Substitutions in a nanobody directed at a ribosomal-protein-alanine N-acetyltransferase

A helical phenylalanine, flanked by a leucine and two lysines, marked the site addressed on this ribosomal-protein-alanine N-acetyltransferase from Paenibacillaceae. From there the site ran across a strand and neighbouring loops to a short helix near the C terminus. All structures and binding outcomes described here were computed rather than measured.

The target sequence was: MDMRNSLKKKFPTLESERLRLRKIGAGDAEALFCCINHPLVRRYTSFQRGTLMFPARLFRYFEDTYQSLRDLHFAIEVKETGCLIGVCSLQFWVRETGKARLGYLLSPEFWNKGFATEAVKSLLKYGFDTLNLNRIEARCSVDNPASEQVLRKCGFSLNEDEESSGSLFMNSGSGGPLRFYELVSPESPETRESICYTNEIYL

The starting nanobody was: QLQLVESGGGLVQAGGSLRLSCTASGSTQYMGWFRQGPGKEREFVAVINVLIDVTYYVDSVKGRFTISRDNAKNTLYLQMNSLKSEDTAVYYCAALPYYRRRRGYWGKGTRVTVSS

In silico complex, binder last:
């Protein structure tokens, strides 16, 4: 049960077939700043404007949110080349309820190669297996079908009634209204109940 | 309509092993095993989210039972080792193709009898 203390001492490194997910370092700041400010990426980002003013402010954001264990932001690196291609994150981690929010982005030249799906699956497995999360949430603009497809390939379900129907919250991005997605742990009683819900036991 | 076909049940002595199979007729997000022993209610055994490869086992089978799968065949396996008499039950494969559909699909079951 010393996992949270271990997290504060050493940021985890995750591996997939082609990718390494690792701590964001100061040397990554320039590349990530350019990636996030790319017009095709920036359209769907939710960073506060102050965070995106300079590379150093962006790096500080990643460090500050890690130090508080609010967020874990991973640089996405292609193992073969060492190329930094994006970020994926578990954010707003509420340890008491086991909830967090998934976020990710890639540089456009690496889109449509399965990298986003591969990175997200690795991060979700870590979240459920190591952090013992019960639920991971995600948001996606209705105008971003590519991002929505990544979420669906990773098993996220649309949550139609939770935040969109009761929110007084204005759309904060330029990509239109948000859709809310969730993925529930296999350990969760909700998962077992869902399997049994329409159980027609006639055996 | 998702169909599930189990096989591999039988009679085995305590301490022995069996391997159950479940083949699904299509893709699904969750697959797992439940069992119903004599005079008991159905109980959860194990489940996997096949999309992200995350598994969970009930405590009574941890370390003895292992899920594995062949994605190309949509087949889930349950390797049962160190079997005990209390593992005697009809074992059911179950699947949930999409979490929000809330419609589970079940096989007809396969009987496992562990003799002492």
């Amino acid at each position: 049960m010393d996992m949270r203390n271990s997290l504060k001492k050493k940021f985890p490194t995750l591996e997939s077939e082609r990718l390494r997910l690792r701590k964001i370092g100061a040397g990554d700041a320039e590349a990530l700043f350019c990636c996030i400010n790319h017009p095709l990426v920036r359209r769907y980002t939710s960073f506060q404007r102050g965070t995106l003013m300079f590379p150093a402010r962006l790096f500080r954001y990643f460090e500050d949110t890690y130090q508080s264990l609010r967020d874990l932001h991973f640089a996405i690196e292609v193992k073969e080349t060492g190329c930094l291609i994006g970020v994926c994150s578990l954010q707003f981690w509420v340890r008491e309820t086991g909830k967090a929010r998934l976020g990710y982005l890639l540089s456009p030249e690496f889109w449509n190669k399965g990298f986003a799906t591969e990175a997200v699956k690795s991060l979700l497995k870590y979240g459920f297996d190591t952090l013992n999360l019960n639920r991971i949430e995600a948001r996606c603009s209705v105008d971003n079908p590519a991002s929505e497809q990544v979420l669906r390939k990773c098993g996220f379900s649309l949550n139609e009634d939770e935040e969109s129907s009761g929110s007084l919250f204005m759309n904060s991005g330029s990509g239109g209204p948000l859709r809310f997605y969730e993925l529930v742990s296999p350990e969760s009683p909700e998962t077992r109940e869902s399997i049994c819900y329409t159980n027609e036991i006639y055996l | 309509q998702l169909q599930l076909v189990e096989s591999g049940g039988g009679l085995v002595q305590a301490g022995g092993s069996l391997r159950l199979s479940c083949t699904a007729s299509g893709s699904t997000q969750y697959m797992g095993w439940f069992r119903q022993g004599p005079g008991k209610e159905r109980e959860f055994v194990a489940v996997i989210n096949v999309l992200i490869d995350v598994t969970y086992y009930v405590d009574s089978v941890k370390g003895r039972f292992t899920i594995s799968r062949d994605n190309a065949k949509n087949t889930l396996y349950l390797q049962m080792n160190s079997l005990k008499s209390e593992d005697t039950a009809v074992y059911y494969c179950a699947a949930l193709p999409y979490y929000r559909r809330r419609r589970g699909y079940w096989g007809k079951g396969t009987r496992v009898t562990v003799s002492s």

Numbering is sequential along each chain, without an antibody scheme, and every residue cited from 120 upward belongs to the target. The starting nanobody served as the first lead.

In the first round, I52R was predicted to hold the target far more weakly. The binder's Ile52 had rested against Lys121, Leu124 and Phe128 of the target, whereas the arginine variant could not be placed reliably. A long, positive side chain probably suited neither the hydrophobic patch nor the lysine bordering it.

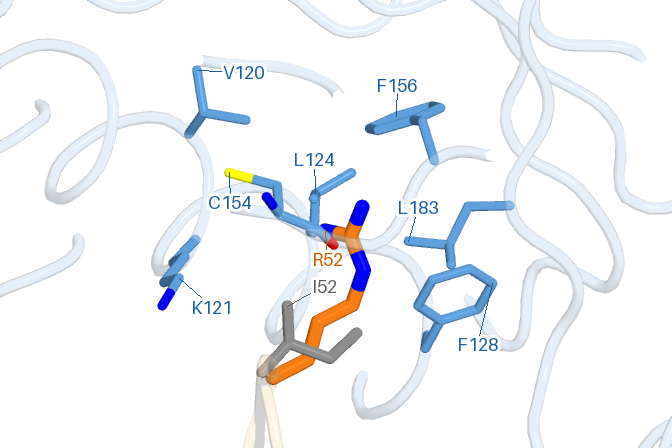
The I52R variant is laid onto the earlier pose, with the old side chain in gray, the new one in orange and target residues, including Lys121, Leu124 and Phe128, in blue. Only one of the repeated predictions is pictured each time, with dashes for its possible hydrogen bonds; the text counts only contacts that most of the models share.

In silico, the affinity of the D53G variant declined sharply relative to the current lead. The backbone hydrogen bond to the target's Lys125 survived, although the binder's Tyr98 lost its contact with Ser157. Glycine may have loosened the loop, and it also removed a negative charge near the lysine.

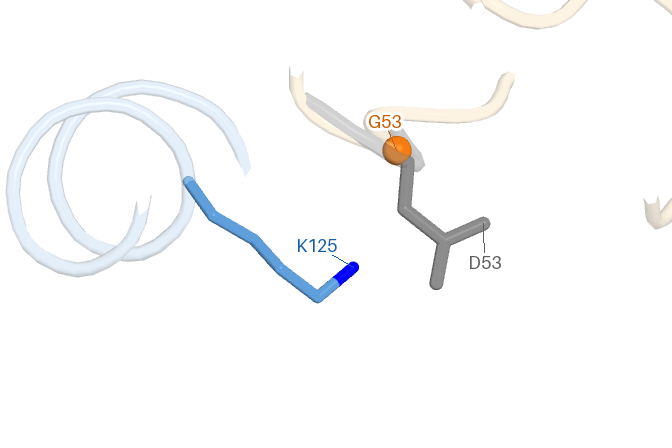
D53G is shown beside the target's Lys125.

The predicted outcome for Y98L was a gain in binding. Tyrosine had packed against the target's Ser157, while leucine only grazed Arg152 and Gly155. Elsewhere, the binder's Leu51 lost a backbone hydrogen bond to Lys121, and its Leu96 and Tyr99 parted from Ile195 and Val184, respectively. These contacts did not explain the improvement. The variant became the current lead.

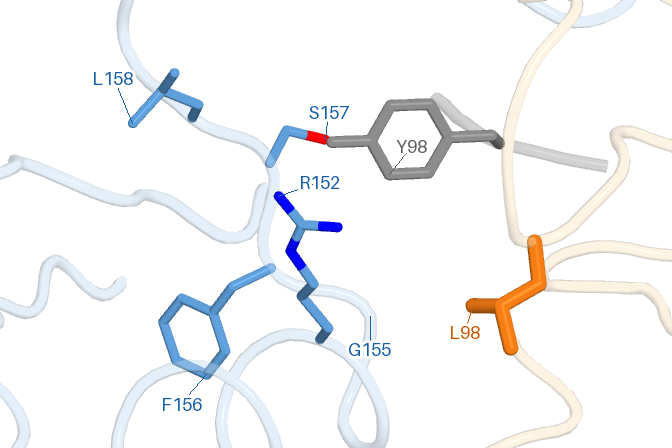
Y98L is shown with the target's Arg152, Gly155 and Ser157.

V54L seemed to diminish modelled affinity greatly. The binder's Val54 had sat among Lys125, Phe128, Asp129 and Pro186, between a target helix and a loop, and with leucine no dependable complex emerged. Since both side chains are hydrophobic, the likelier difficulty was leucine's extra length and different branching.

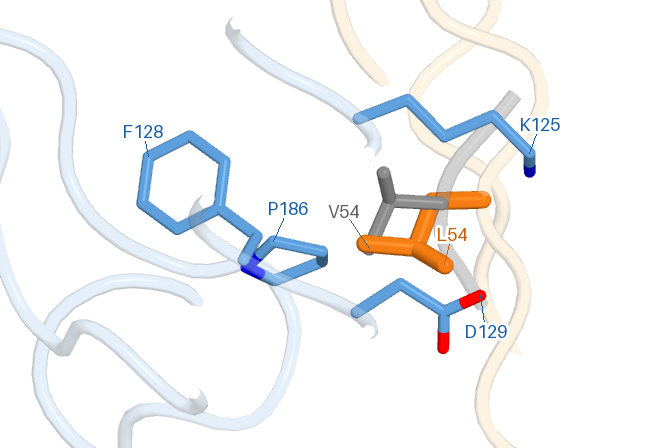
V54L is shown among the target's Lys125, Phe128, Asp129 and Pro186.

When Y30L was assessed, the binder underperformed the current lead in predicted binding. Tyr30 had hydrogen-bonded to the backbone of the target's Val184 and lain against Pro186, Thr191 and Ile195. Leucine retained only Thr191 and Ile195, suggesting that an aliphatic group could not replace the reach and hydroxyl of tyrosine.

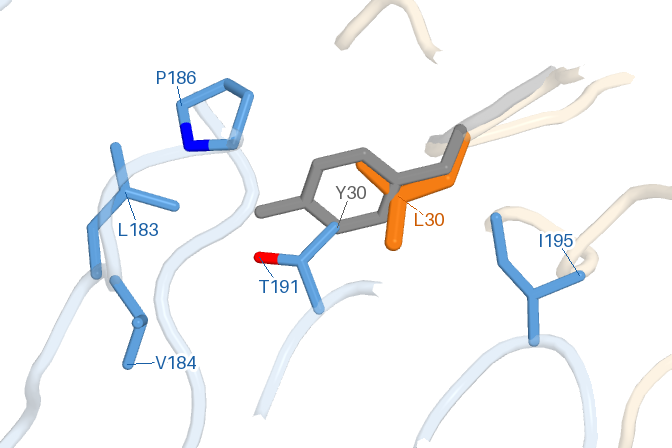
Y30L is shown with the target's Val184, Pro186, Thr191 and Ile195.

Had R102S been adopted, the target would have been held more weakly, according to the prediction. Arginine had brushed the target's Ser157, Ser194 and Tyr197, and serine made no lasting contact. The binder's Leu51 regained its hydrogen bond to Lys121, but its Leu96 left Ser194, so the arginine may have helped position its own loop.

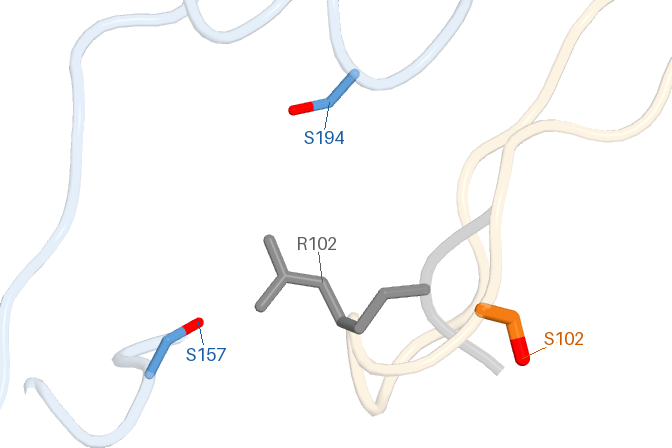
R102S is shown near the target's Ser157 and Ser194.

The computed affinity of G104E fell far below that of the current lead. The binder's Gly104 had formed a main-chain hydrogen bond with the backbone of Tyr197, and the variant yielded no convincing arrangement on the target. So close an approach probably left little room for a side chain, or required a conformation favored by glycine.

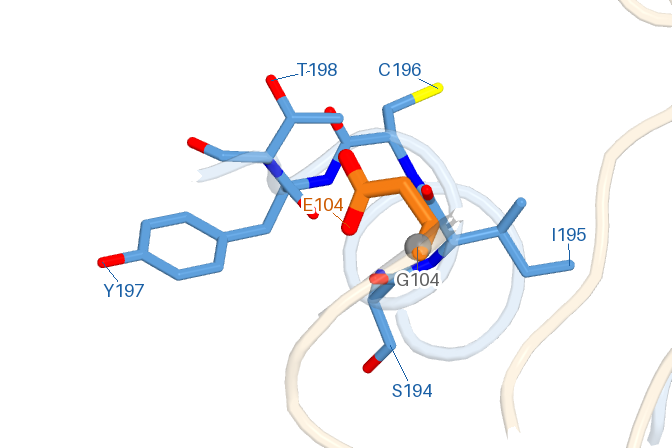
The G104E variant is laid onto the earlier pose beside target residues Ser194 to Thr198.

For L51Y, the modelled outcome was a large loss. Leucine had touched the target's Cys154, and tyrosine reached Gly155 as well, but the nanobody shifted. It made new contacts with Leu183, Ser185 and Pro186, while its Gln29, Tyr30 and Phe34 lost their packing against Gly155, Thr191 and Cys196, respectively. The ring was apparently accommodated at the expense of the wider interface.

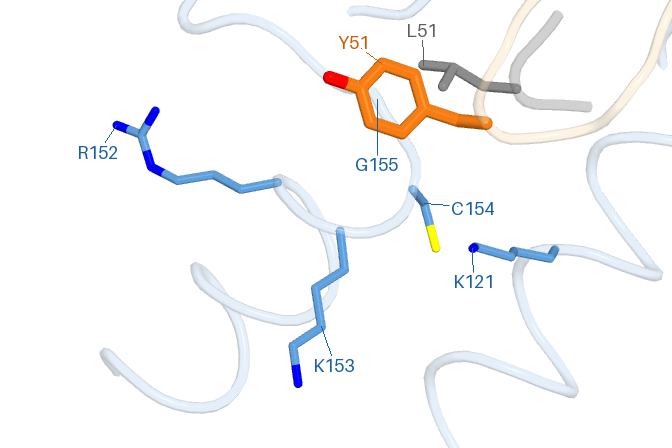
L51Y is shown with the target's Lys121, Cys154 and Gly155.

R101K appeared to leave predicted affinity intact. Arginine had only skimmed the target's Leu203, and lysine found no consistent partner, as might be expected of a peripheral position. The current lead was retained.

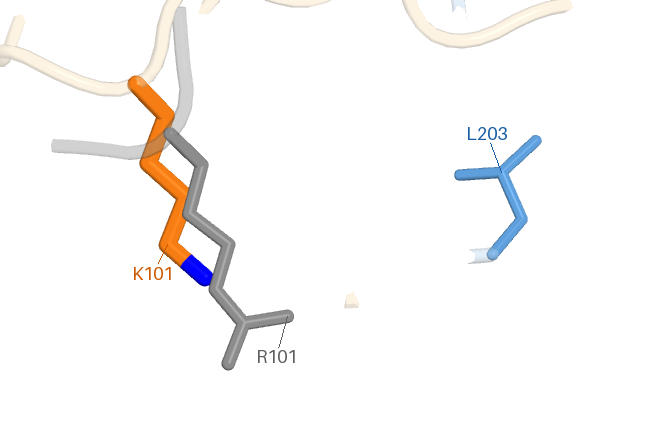
R101K is shown near the target's Leu203.

On assessment, Y105M trailed the current lead in computed binding. The binder's Tyr105 had no stable contact with the target, and methionine made only a glancing one with Ile195. The contacts left this loss unexplained, although the ring may have supported the nanobody's own loop.

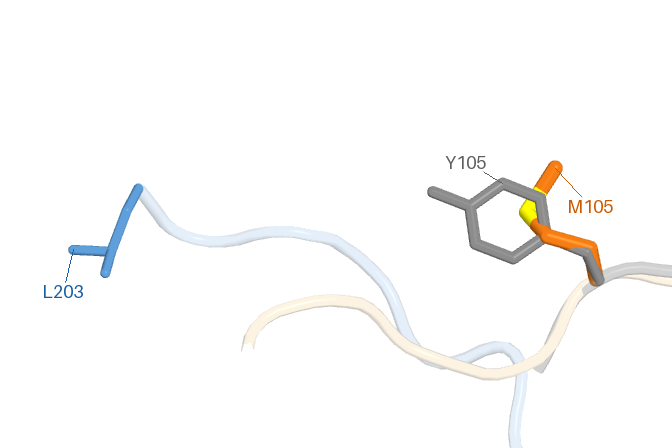
Y105M is shown with the target's Leu203.

With L51I, the binder was expected to hold the target more tightly. Isoleucine kept leucine's contact with the target's Cys154 and added packing against Lys121. Branching closer to the backbone presumably let it meet the lysine's aliphatic stem without the bulk of tyrosine. The substitution joined Y98L in the current lead.

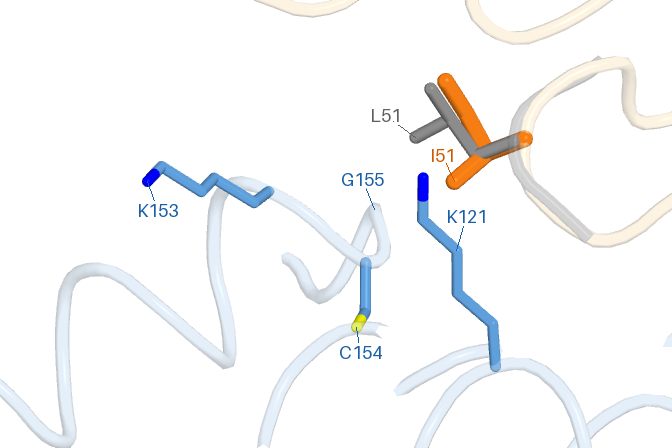
L51I is shown with the target's Lys121 and Cys154.

In silico, affinity dropped steeply with L96W. Leucine had packed against the target's Ser194, whereas tryptophan scarcely reached Ile195 and the nanobody moved. The binder's Tyr30 lost Thr191, its Val54 lost Pro186, and its Gly104 no longer hydrogen-bonded to Tyr197. The indole was probably too large to lie against this short helix.

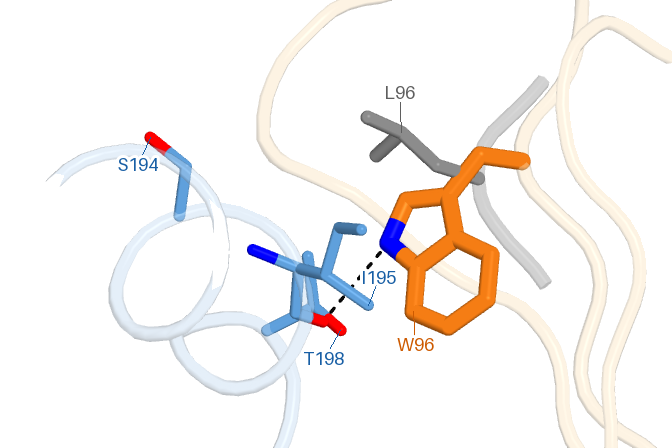
L96W is shown beside the target's Ser194, Ile195 and Thr198.

The predicted result of I52W was a heavy loss against the current lead. Isoleucine's packing against the target's Lys121, Leu124 and Phe128 gave way to a complex that could not be modelled with confidence. Because neutral tryptophan fared like charged arginine, size and shape seemed to matter here beyond charge alone.

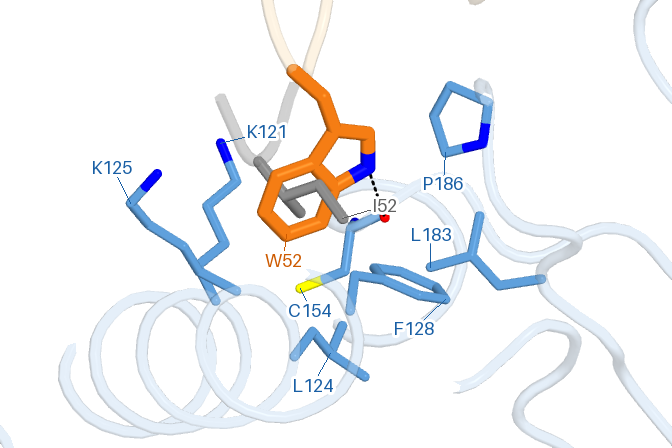
I52W is shown with the target's Lys121, Leu124 and Phe128.

L98Y, which restored the original residue, seemed to reduce computed affinity. Leucine had lightly touched the target's Arg152, Lys153 and Gly155, and tyrosine grazed only Arg152. The binder's Tyr99 exchanged Arg152 for Val184 and Glu190, its Leu96 regained Ile195, and its Ile51 lost Lys121. Leucine was thus preferred in both backgrounds, perhaps through its influence on other binder residues.

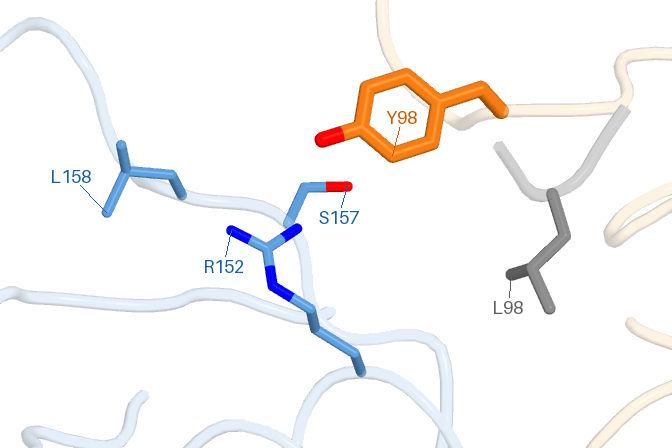
L98Y is shown near the target's Arg152, Ser157 and Leu158, with the old binder laid onto the new pose.

When R101N was assessed, the binder performed like the current lead in predicted binding. By this round Arg101 lay against the target's Glu200 and Tyr202 and formed a salt bridge with the glutamate, while asparagine made no persistent contact. The bridge apparently contributed little, as is common for exposed ion pairs, and the substitution was not carried forward.

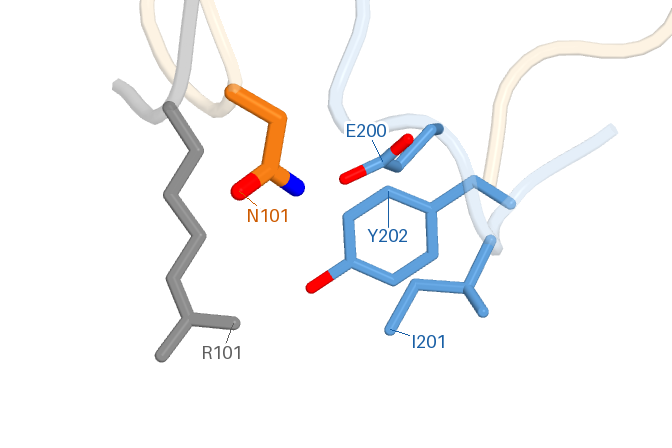
R101N is shown with the target's Glu200, Ile201 and Tyr202.

The best design overall was L51I/Y98L, which had a confidently modelled interface and was predicted to bind far better than the starting nanobody. Its sequence was: QLQLVESGGGLVQAGGSLRLSCTASGSTQYMGWFRQGPGKEREFVAVINVIIDVTYYVDSVKGRFTISRDNAKNTLYLQMNSLKSEDTAVYYCAALPLYRRRRGYWGKGTRVTVSS

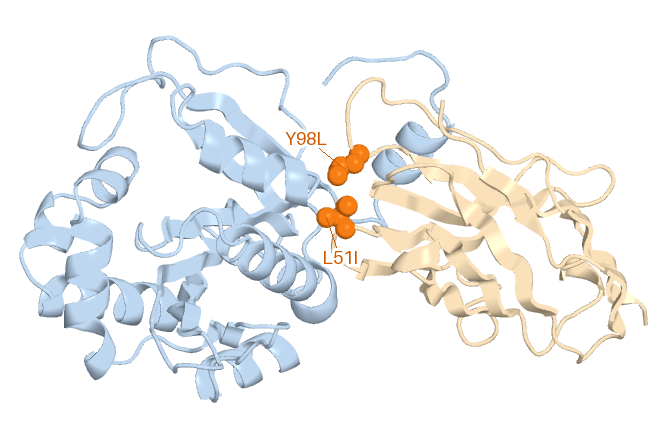
The whole final complex is shown with the target in pale blue, the binder in pale orange and the side chains changed by L51I/Y98L as orange spheres.

Taken together, the predictions favored compact, beta-branched hydrophobic residues on the binder facing the target's Phe128 helix: Ile51 against Lys121 and Cys154, Ile52 against Leu124 and Phe128, and Val54 between that helix and Pro186. They preferred aspartate to glycine at binder position 53, beside Lys125, and tyrosine to leucine at position 30, where it bonded to the Val184 backbone. In the binder's long third loop, they favored leucine at 96 and 98 and glycine at 104 for the backbone contact with Tyr197. Its Arg102 and Tyr105 were also preferred to their replacements, for less evident reasons, while position 101 tolerated lysine or asparagine. Above all, the predictions argued against added bulk at binder positions 51, 52, 54, 96 and 104, where every larger side chain tried either displaced the nanobody or left its placement uncertain.